Interviewer: What surface does this binder cover?

Designer: It lies across a beta strand and neighbouring loops of a bacterial MaoC-like domain-containing protein. All structures and outcomes here are computed predictions, plausible but untested by experiment.

Interviewer: The target's sequence is: MIMKYEVGFVFKKSFEITDEMVVGFAQVSQDRNPVHLDQEYASNTIFKNRIAHGMLLGGLISSILGNDFPGNGTIYLNQNLSFKKPVFLDAIVDFVVEIIEINPKGWLTLQTNCFTDGVMVIEGTALVIPPKYNDYGKYENTQTIL

The 63-residue minibinder starts as: MFDFEKYEAFRGLDEEDLDFFNEMLELNYEAARRRGEDVTYEEVFEKYRWQFESQAKQALEER

Predicted starting complex, target first:
């Protein structure tokens, strides 16, 4: 089967944003801003509740591109993100990935947008090299040494 | 309702997997309609058939 990525294809996956995710992200990223971690502190901000790190959502975009679509073997070259609205704990976030361009090398420009209840919370784009498969859908890991 | 099991790549998927593919087809159909395309579900599936079949193969291999 020959690879045929097509402009316009849309992939969607949803995540619930849990306390465990936020605490875990704070630990690995070293971003311990109390607006994410401390309910009393957050209640006194303009947000009035704890919010997820914007970059946690960026990490979830990365997980989709690497695990789901285009999937394992994807090389992640660039990501632009605009944080439009806060994302509260326990929100269900819809991650929508669309192929908006394919260059002559077969690299994909992906629109990577996120929504809560149909309202955009993140607008973004990614540039990736998708995995190559042989005719039977197996991953081909070939590099040309020049 | 689109009949994915008509195609060999989708045979063996459980109900949860078939629900996923139905949702993905609907999403792509709606996206095409929002772009002003006058399409059927079958035409949308055929346009993106490689991607759908690749995802189905991945789902079967993870079992």
């Amino acid at each position: 089967m020959i690879m045929k990525y097509e402009v316009g294809f849309v992939f969607k996956k949803s995540f619930e944003i849990t306390d465990e995710m936020v605490v875990g992200f704070a630990q690995v990223s070293q971003d311990r801003n109390p607006v994410h971690l401390d309910q009393e502190y957050a209640s006194n901000t303009i947000f009035k509740n704890r919010i997820a790190h914007g970059m946690l959502l960026g990490g979830l975009i990365s997980s989709i591109l690497g695990n789901d679509f285009p999937g394992n073997g994807t090389i992640y070259l660039n990501q632009n993100l605009s944080f439009k609205k806060p994302v509260f704990l326990d929100a269900i976030v819809d991650f929508v990935v669309e192929i908006i361009e394919i260059n002559p090398k077969g690299w994909l420009t992906l629109q990577t947008n996120c929504f809560t209840d149909g309202v955009m919370v993140i607008e973004g784009t990614a540039l990736v090299i998708p995995p190559k498969y042989n005719d039977y859908g197996k991953y081909e890991n070939t590099q040309t040494i020049l | 309702m689109f009949d994915f099991e008509k195609y060999e790549a989708f045979r063996g998927l459980d109900e949860e997997d078939l629900d996923f593919f139905n949702e993905m087809l609907e999403l792509n159909y709606e996206a095409a309609r929002r772009r002003g395309e006058d399409v059927t579900y079958e035409e949308v599936f055929e346009k993106y058939r490689w991607q759908f079949e690749s995802q189905a193969k991945q789902a079967l291999e993870e079992r």

What comes of M to Q at position 24, in the binder's first helix?

Designer: This candidate is predicted to bind more tightly and becomes the incumbent, the design that further changes build on. Methionine rests against target F11, whereas glutamine hydrogen-bonds to the backbone of target K12. Binder F52 and Q55 now cover target F9 and F11, respectively. These gains apparently outweigh losing binder R35's salt bridge to target E98 and Q55's bond to the target's D68 backbone.

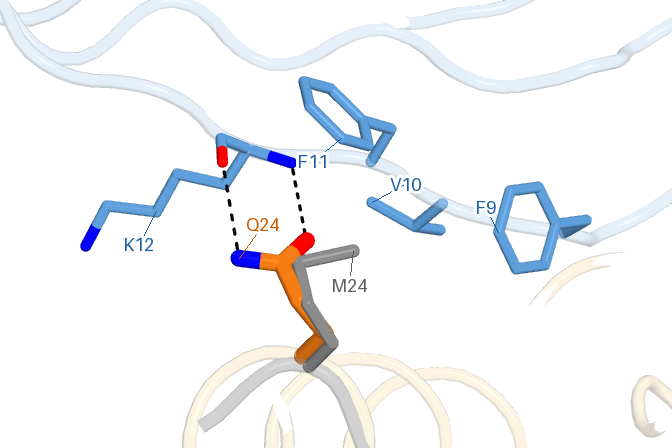
M to Q at position 24, with the old side chain gray, the new one orange, and target F9, V10, F11 and K12 blue. These views use one predicted model apiece and draw its polar contacts as dashes; some don't hold up in repeat predictions, and the text doesn't count them.

Interviewer: And Q to D at position 51 with E to S at position 61, in the second helix?

Designer: The pair is expected to reduce affinity sharply, so the incumbent stays. Glutamine 51 lies against target F9 and F69, while aspartate keeps only F9. Position 61 has no stable contact either way. A charge beside aromatic rings is the likelier problem, though neither change is tested alone.

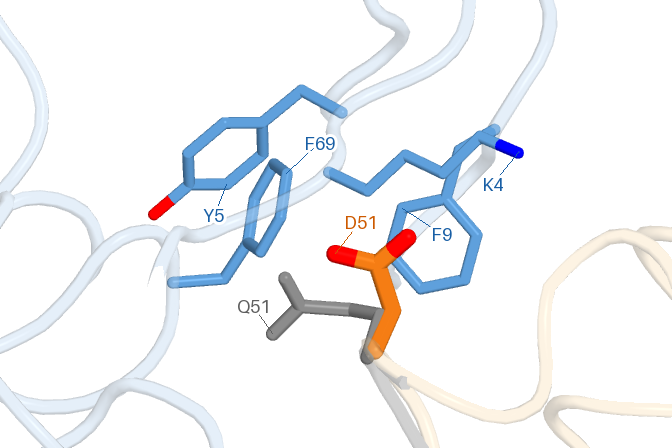
Q to D at position 51, with target K4, Y5, F9 and F69.

Interviewer: What about E to Q at position 23 and R to Y at position 35?

Designer: That candidate is predicted to bind far worse and is dropped. Both changes remove charges from the first helix, where E23 forms a salt bridge with target K12 and R35 grazes target G8 and E98. The altered binder cannot be placed reliably, so its contacts are unknown.

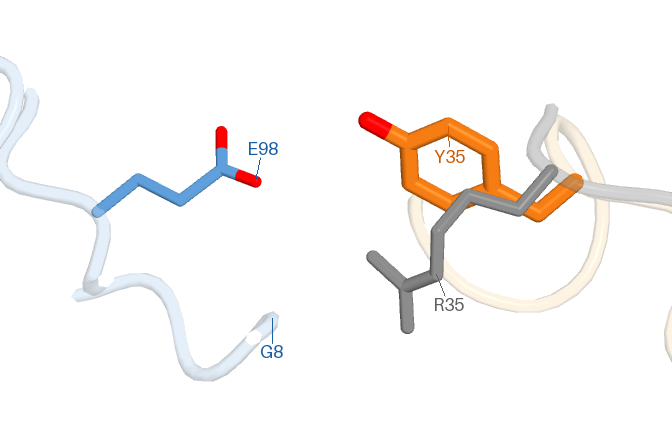
R to Y at position 35, with target G8 and E98.

Interviewer: Suppose we combine E to N at position 23, Q to F at position 24 and E to A at position 61?

Designer: Together they are predicted to weaken binding greatly, and none is kept. Target K12 loses both its salt bridge to position 23 and its backbone hydrogen bond to position 24. The phenylalanine settles on target F9 and F11, while binder F20 loses F11, and position 61 remains unengaged. New contacts from binder L27, Q51 and Q55 seem unable to replace the polar hold on K12.

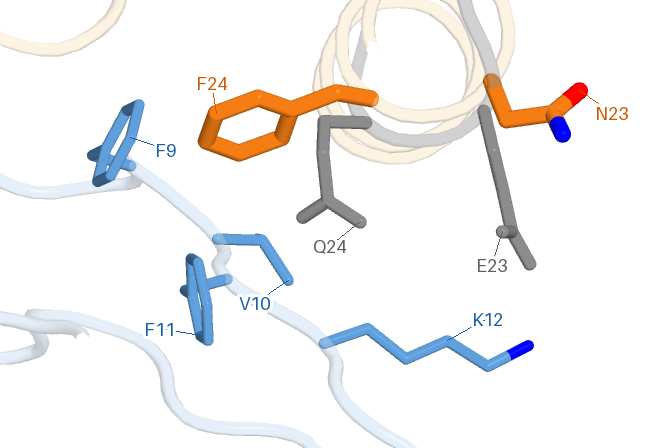
Q to F at position 24 and E to N at position 23, with target F9, F11 and K12.

Interviewer: How do L to I at position 27 and S to Q at position 54 fare?

Designer: They are expected to enhance affinity, and both carry forward. Isoleucine touches target V10 and K12 just as leucine does, and neither residue at 54 has a lasting contact. Elsewhere, binder R35 regains target E98 and binder W50 bonds to the target's I2 backbone. The benefit may be indirect, since contacts at the changed positions don't explain it.

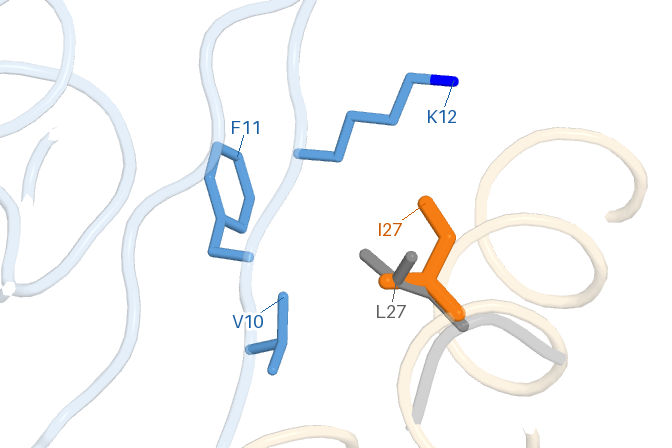
L to I at position 27, with target V10, F11 and K12.

Interviewer: What of Y to F at position 48 with K to R at position 57?

Designer: Predicted to bind better, this becomes the incumbent. Phenylalanine covers target E6, G8 and F9 without tyrosine's hydroxyl, and arginine newly brushes target Y136 and G137. Binder Q54 now meets target Y133 and bonds to the G137 backbone, while binder W50 trades its bond to target I2 for contact with target M1. The second helix may sit better, but neither change can claim the credit alone.

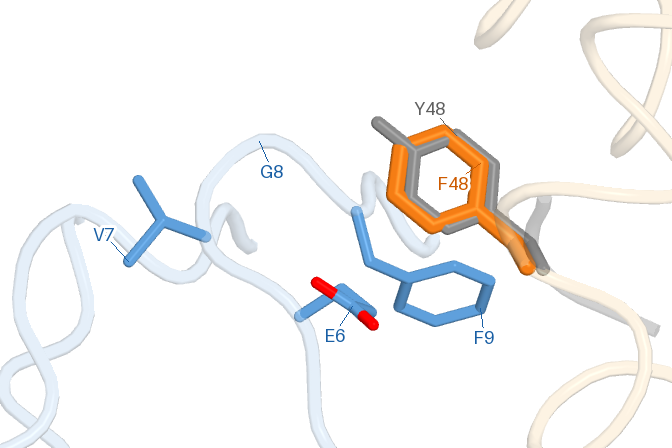
Y to F at position 48, with target E6, V7, G8 and F9.

Interviewer: And Q to N at position 51?

Designer: Predicted affinity hardly moves, so glutamine stays. The shorter amide keeps the hydrogen bond to the target's K4 backbone and the contact with F9, but loses Y5. Binder R57 also picks up target M1. Either neutral amide seems to serve here.

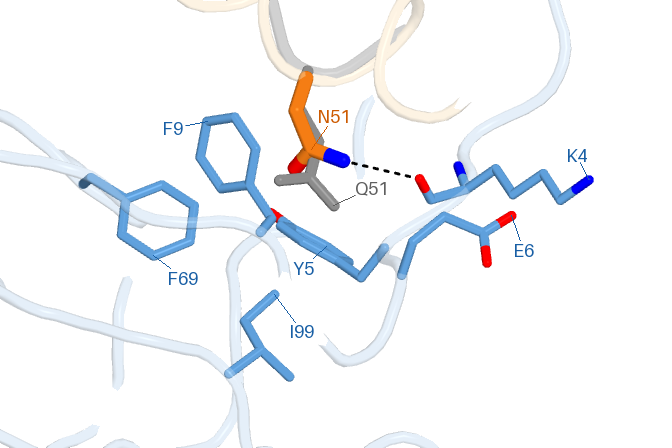
Q to N at position 51, with target K4, Y5, F9 and F69.

Interviewer: What does E to Q at position 42 do?

Designer: Binding is predicted to be much the same, and the change is left out. Neither side chain at this second-helix position engages the target steadily, which probably explains why the charge matters little.

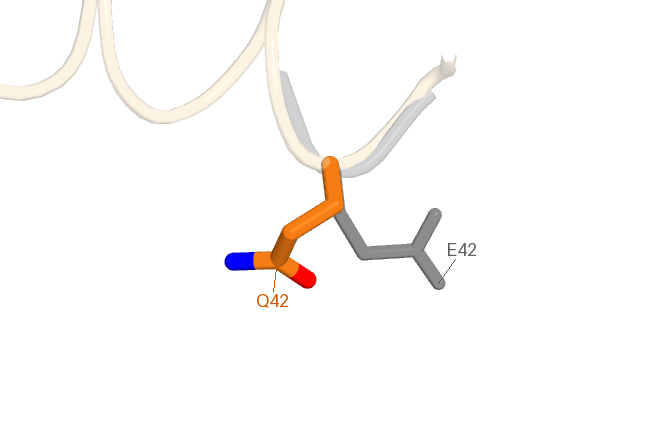
E to Q at position 42, with no target residue near enough to draw.

Interviewer: How about W to F at position 50 with Q to N at position 51?

Designer: This candidate is predicted to bind more weakly and is set aside. The smaller ring retains target M3, K4, Y5 and Y133 but gives up M1. Asparagine keeps target F9, losing Y5 and the K4 backbone bond. Because asparagine alone is tolerated, the cost presumably comes from the smaller ring or from shrinking both neighbours together.

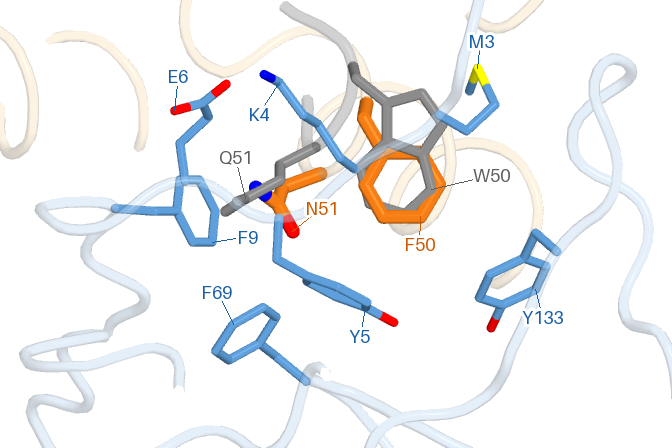
W to F at position 50 and Q to N at position 51, with target M3, K4, Y5, F9 and Y133.

Interviewer: And E to R at position 62, near the binder's end?

Designer: Affinity is expected to stay about level, and the incumbent stands. Glutamate has no regular partner and arginine only skims target N67, so the charge reversal seems too peripheral to matter.

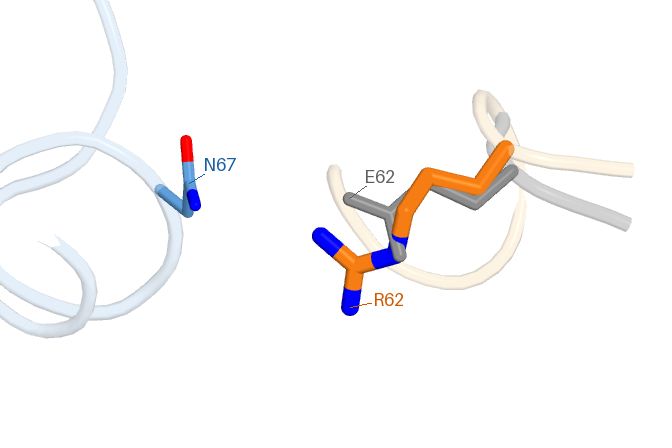
E to R at position 62, with target N67.

Interviewer: What happens with Q to M at position 51?

Designer: It is predicted to bind about equally well, so glutamine remains. Methionine gives up the bond to the target's K4 backbone, but adds E6 and F69 to the contacts with Y5 and F9. Binder W50 loses target M1. Broader nonpolar packing may roughly repay the lost hydrogen bond.

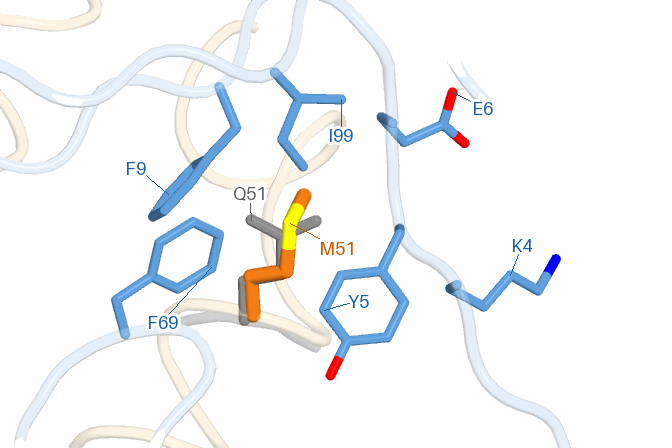
Q to M at position 51, with target K4, Y5, E6, F9 and F69.

Interviewer: Take W to F at position 50, Q to I at position 55 and Q to N at position 58. What follows?

Designer: The combination is predicted to strengthen binding and becomes the incumbent. Where glutamine 55 touches only target F11, isoleucine sits against F9, F11 and F69, a plausible hydrophobic match. Position 58 exchanges its bond to the target's N67 backbone for bonds to the D68 and P70 backbones and to Y133. Binder Q54 leaves target G137 to bond with Y5 and the P70 backbone. Phenylalanine 50 keeps target M3, K4 and Y5 but loses M1 and Y133, so it may simply be tolerated in this company.

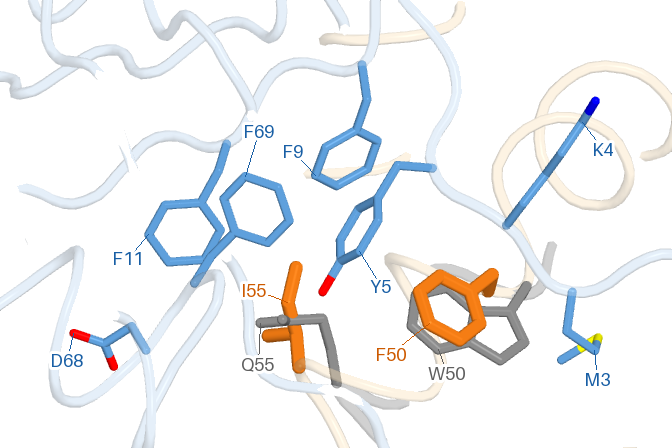
W to F at position 50 and Q to I at position 55, with target M3, Y5, F9, F11 and F69.

Interviewer: What about Q to Y at position 24 and Q to V at position 51?

Designer: They are expected to reduce affinity greatly and are discarded. The incumbent's Q24 bonds to the target's K12 backbone, and its Q51 reaches target Y5, F9 and F69. A bulky ring and a short branched chain may not fill those roles, but the binder's placement is too uncertain to tell.

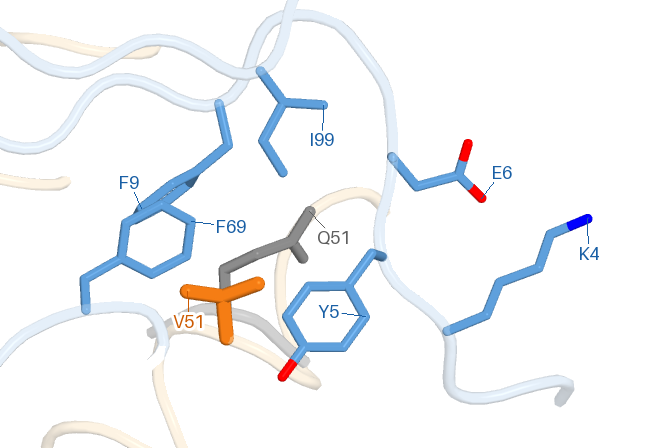
Q to V at position 51, with target Y5, F9 and F69.

Interviewer: And F to Y at position 48?

Designer: Predicted binding is essentially unchanged, and phenylalanine stays. Both rings cover target E6, G8 and F9, suggesting that the hydroxyl matters little. The hydrogen bond to target Y133 passes from binder N58 to binder Q54.

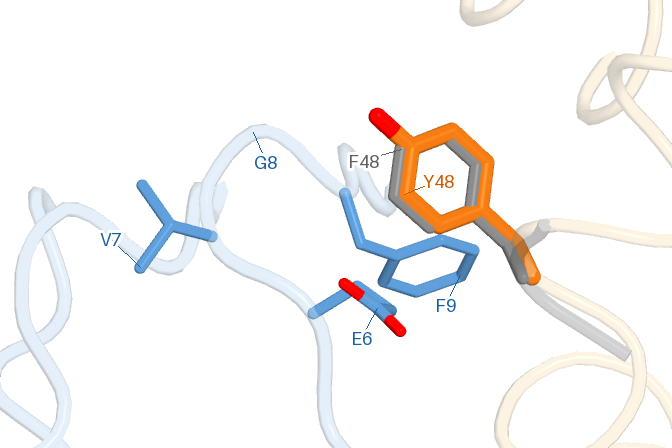
F to Y at position 48, with target E6, V7, G8 and F9.

Interviewer: How does R to K at position 57 compare?

Designer: No real shift in affinity is expected, so arginine is retained. Lysine keeps the positive charge and leans on target Y133, which arginine only brushes, while binder N58 loses its bond to that tyrosine. The effects may cancel, or both may be small.

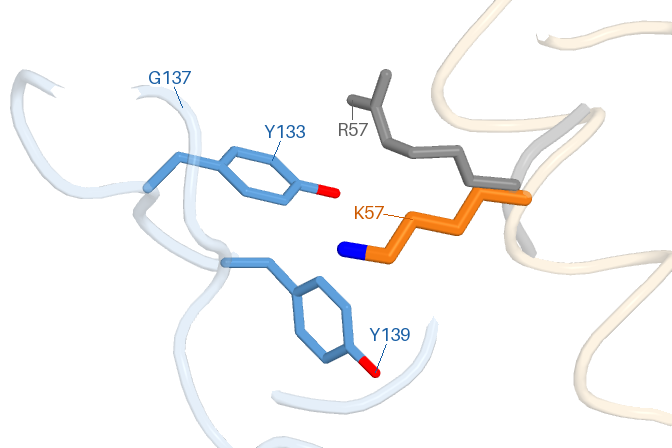
R to K at position 57, with target Y133, G137 and Y139.

Interviewer: What comes of N to R at position 22, Q to F at position 24 and N to Q at position 28?

Designer: This candidate is predicted to bind much more weakly, and the incumbent holds. Position 22 has no persistent contact either way, and glutamine 28 preserves the packing against target F9 and V10 and the V10 backbone bond. Phenylalanine 24 touches target F11 but forfeits the K12 backbone bond, and binder N58 loses its bond to target Y133. Position 24 is the leading suspect, though it isn't isolated.

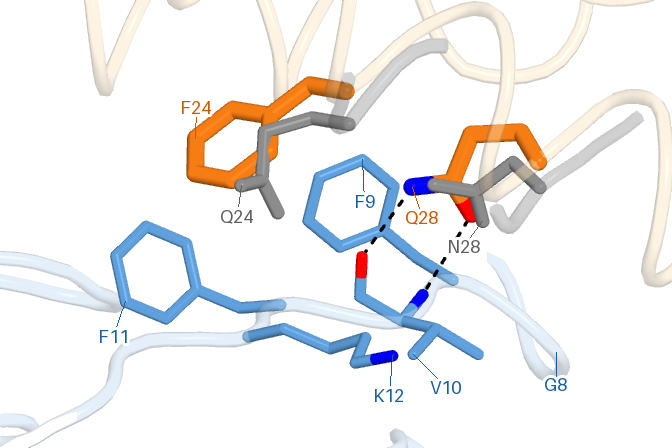
N to Q at position 28 and Q to F at position 24, with target F9, V10, F11 and K12.

Interviewer: And Q to V at position 24, N to I at position 28 and Q to L at position 54?

Designer: These are predicted to weaken binding severely and are not adopted. The incumbent's amides bond to the target's K12, V10 and P70 backbones and to Y5, which hydrocarbon side chains cannot do. That is a likely cause, although no dependable arrangement of the complex emerges to support it.

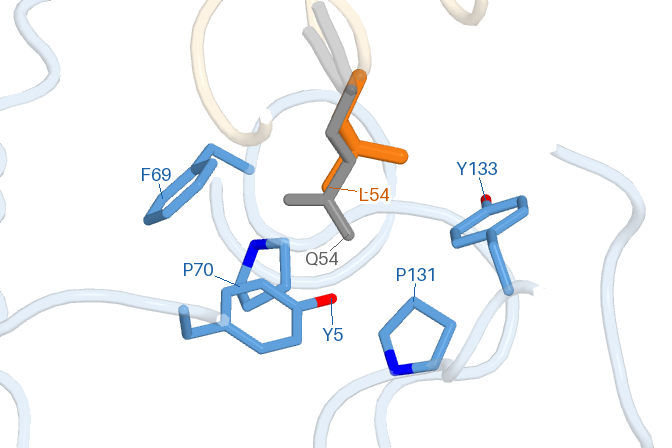
Q to L at position 54, with target Y5, P70 and Y133.

Interviewer: Which design is best overall?

Designer: The incumbent, carrying Q24, I27, F48, F50, Q54, I55, R57 and N58, is predicted to bind far more tightly than the starting design, and its interface is modelled with confidence. Its sequence is: MFDFEKYEAFRGLDEEDLDFFNEQLEINYEAARRRGEDVTYEEVFEKFRFQFEQIARNALEER

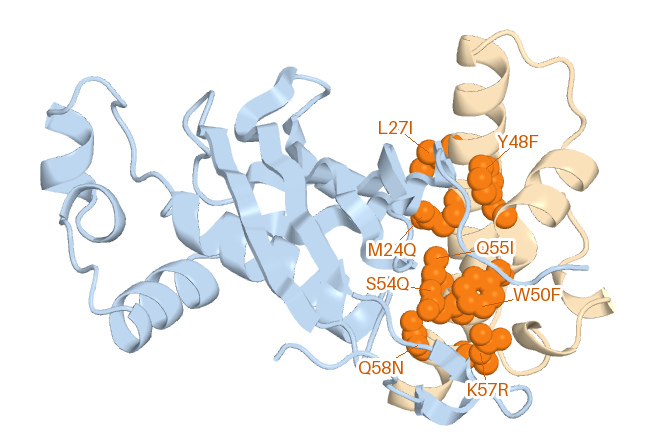
The whole final complex, with the target pale blue, the binder pale orange and side chains that differ from the start as orange spheres.

Interviewer: So what does this target want from a binder?

Designer: Along the first helix, the predictions favor amides that hydrogen-bond to the target strand's backbone, with Q24 reaching K12 and N28 reaching V10. Around them, acidic E23 pairs with target K12, while hydrophobic F20 and I27 cover target F11 and V10.

On the second helix, they favor aromatic rings at 48, 50 and 52 over the target's stretch from M3 to F9, and hydrophobic I55 against target F9, F11 and F69. Position 51 accepts uncharged glutamine, asparagine or methionine, and amides at 54 and 58 bond to the target backbone around P70 and to nearby tyrosines.

They disfavor candidates that put hydrophobic residues in place of the amides at 24, 28 and 54, remove the charge at 23, or place aspartate or valine at 51, though each of those warnings rests on changes made in combination.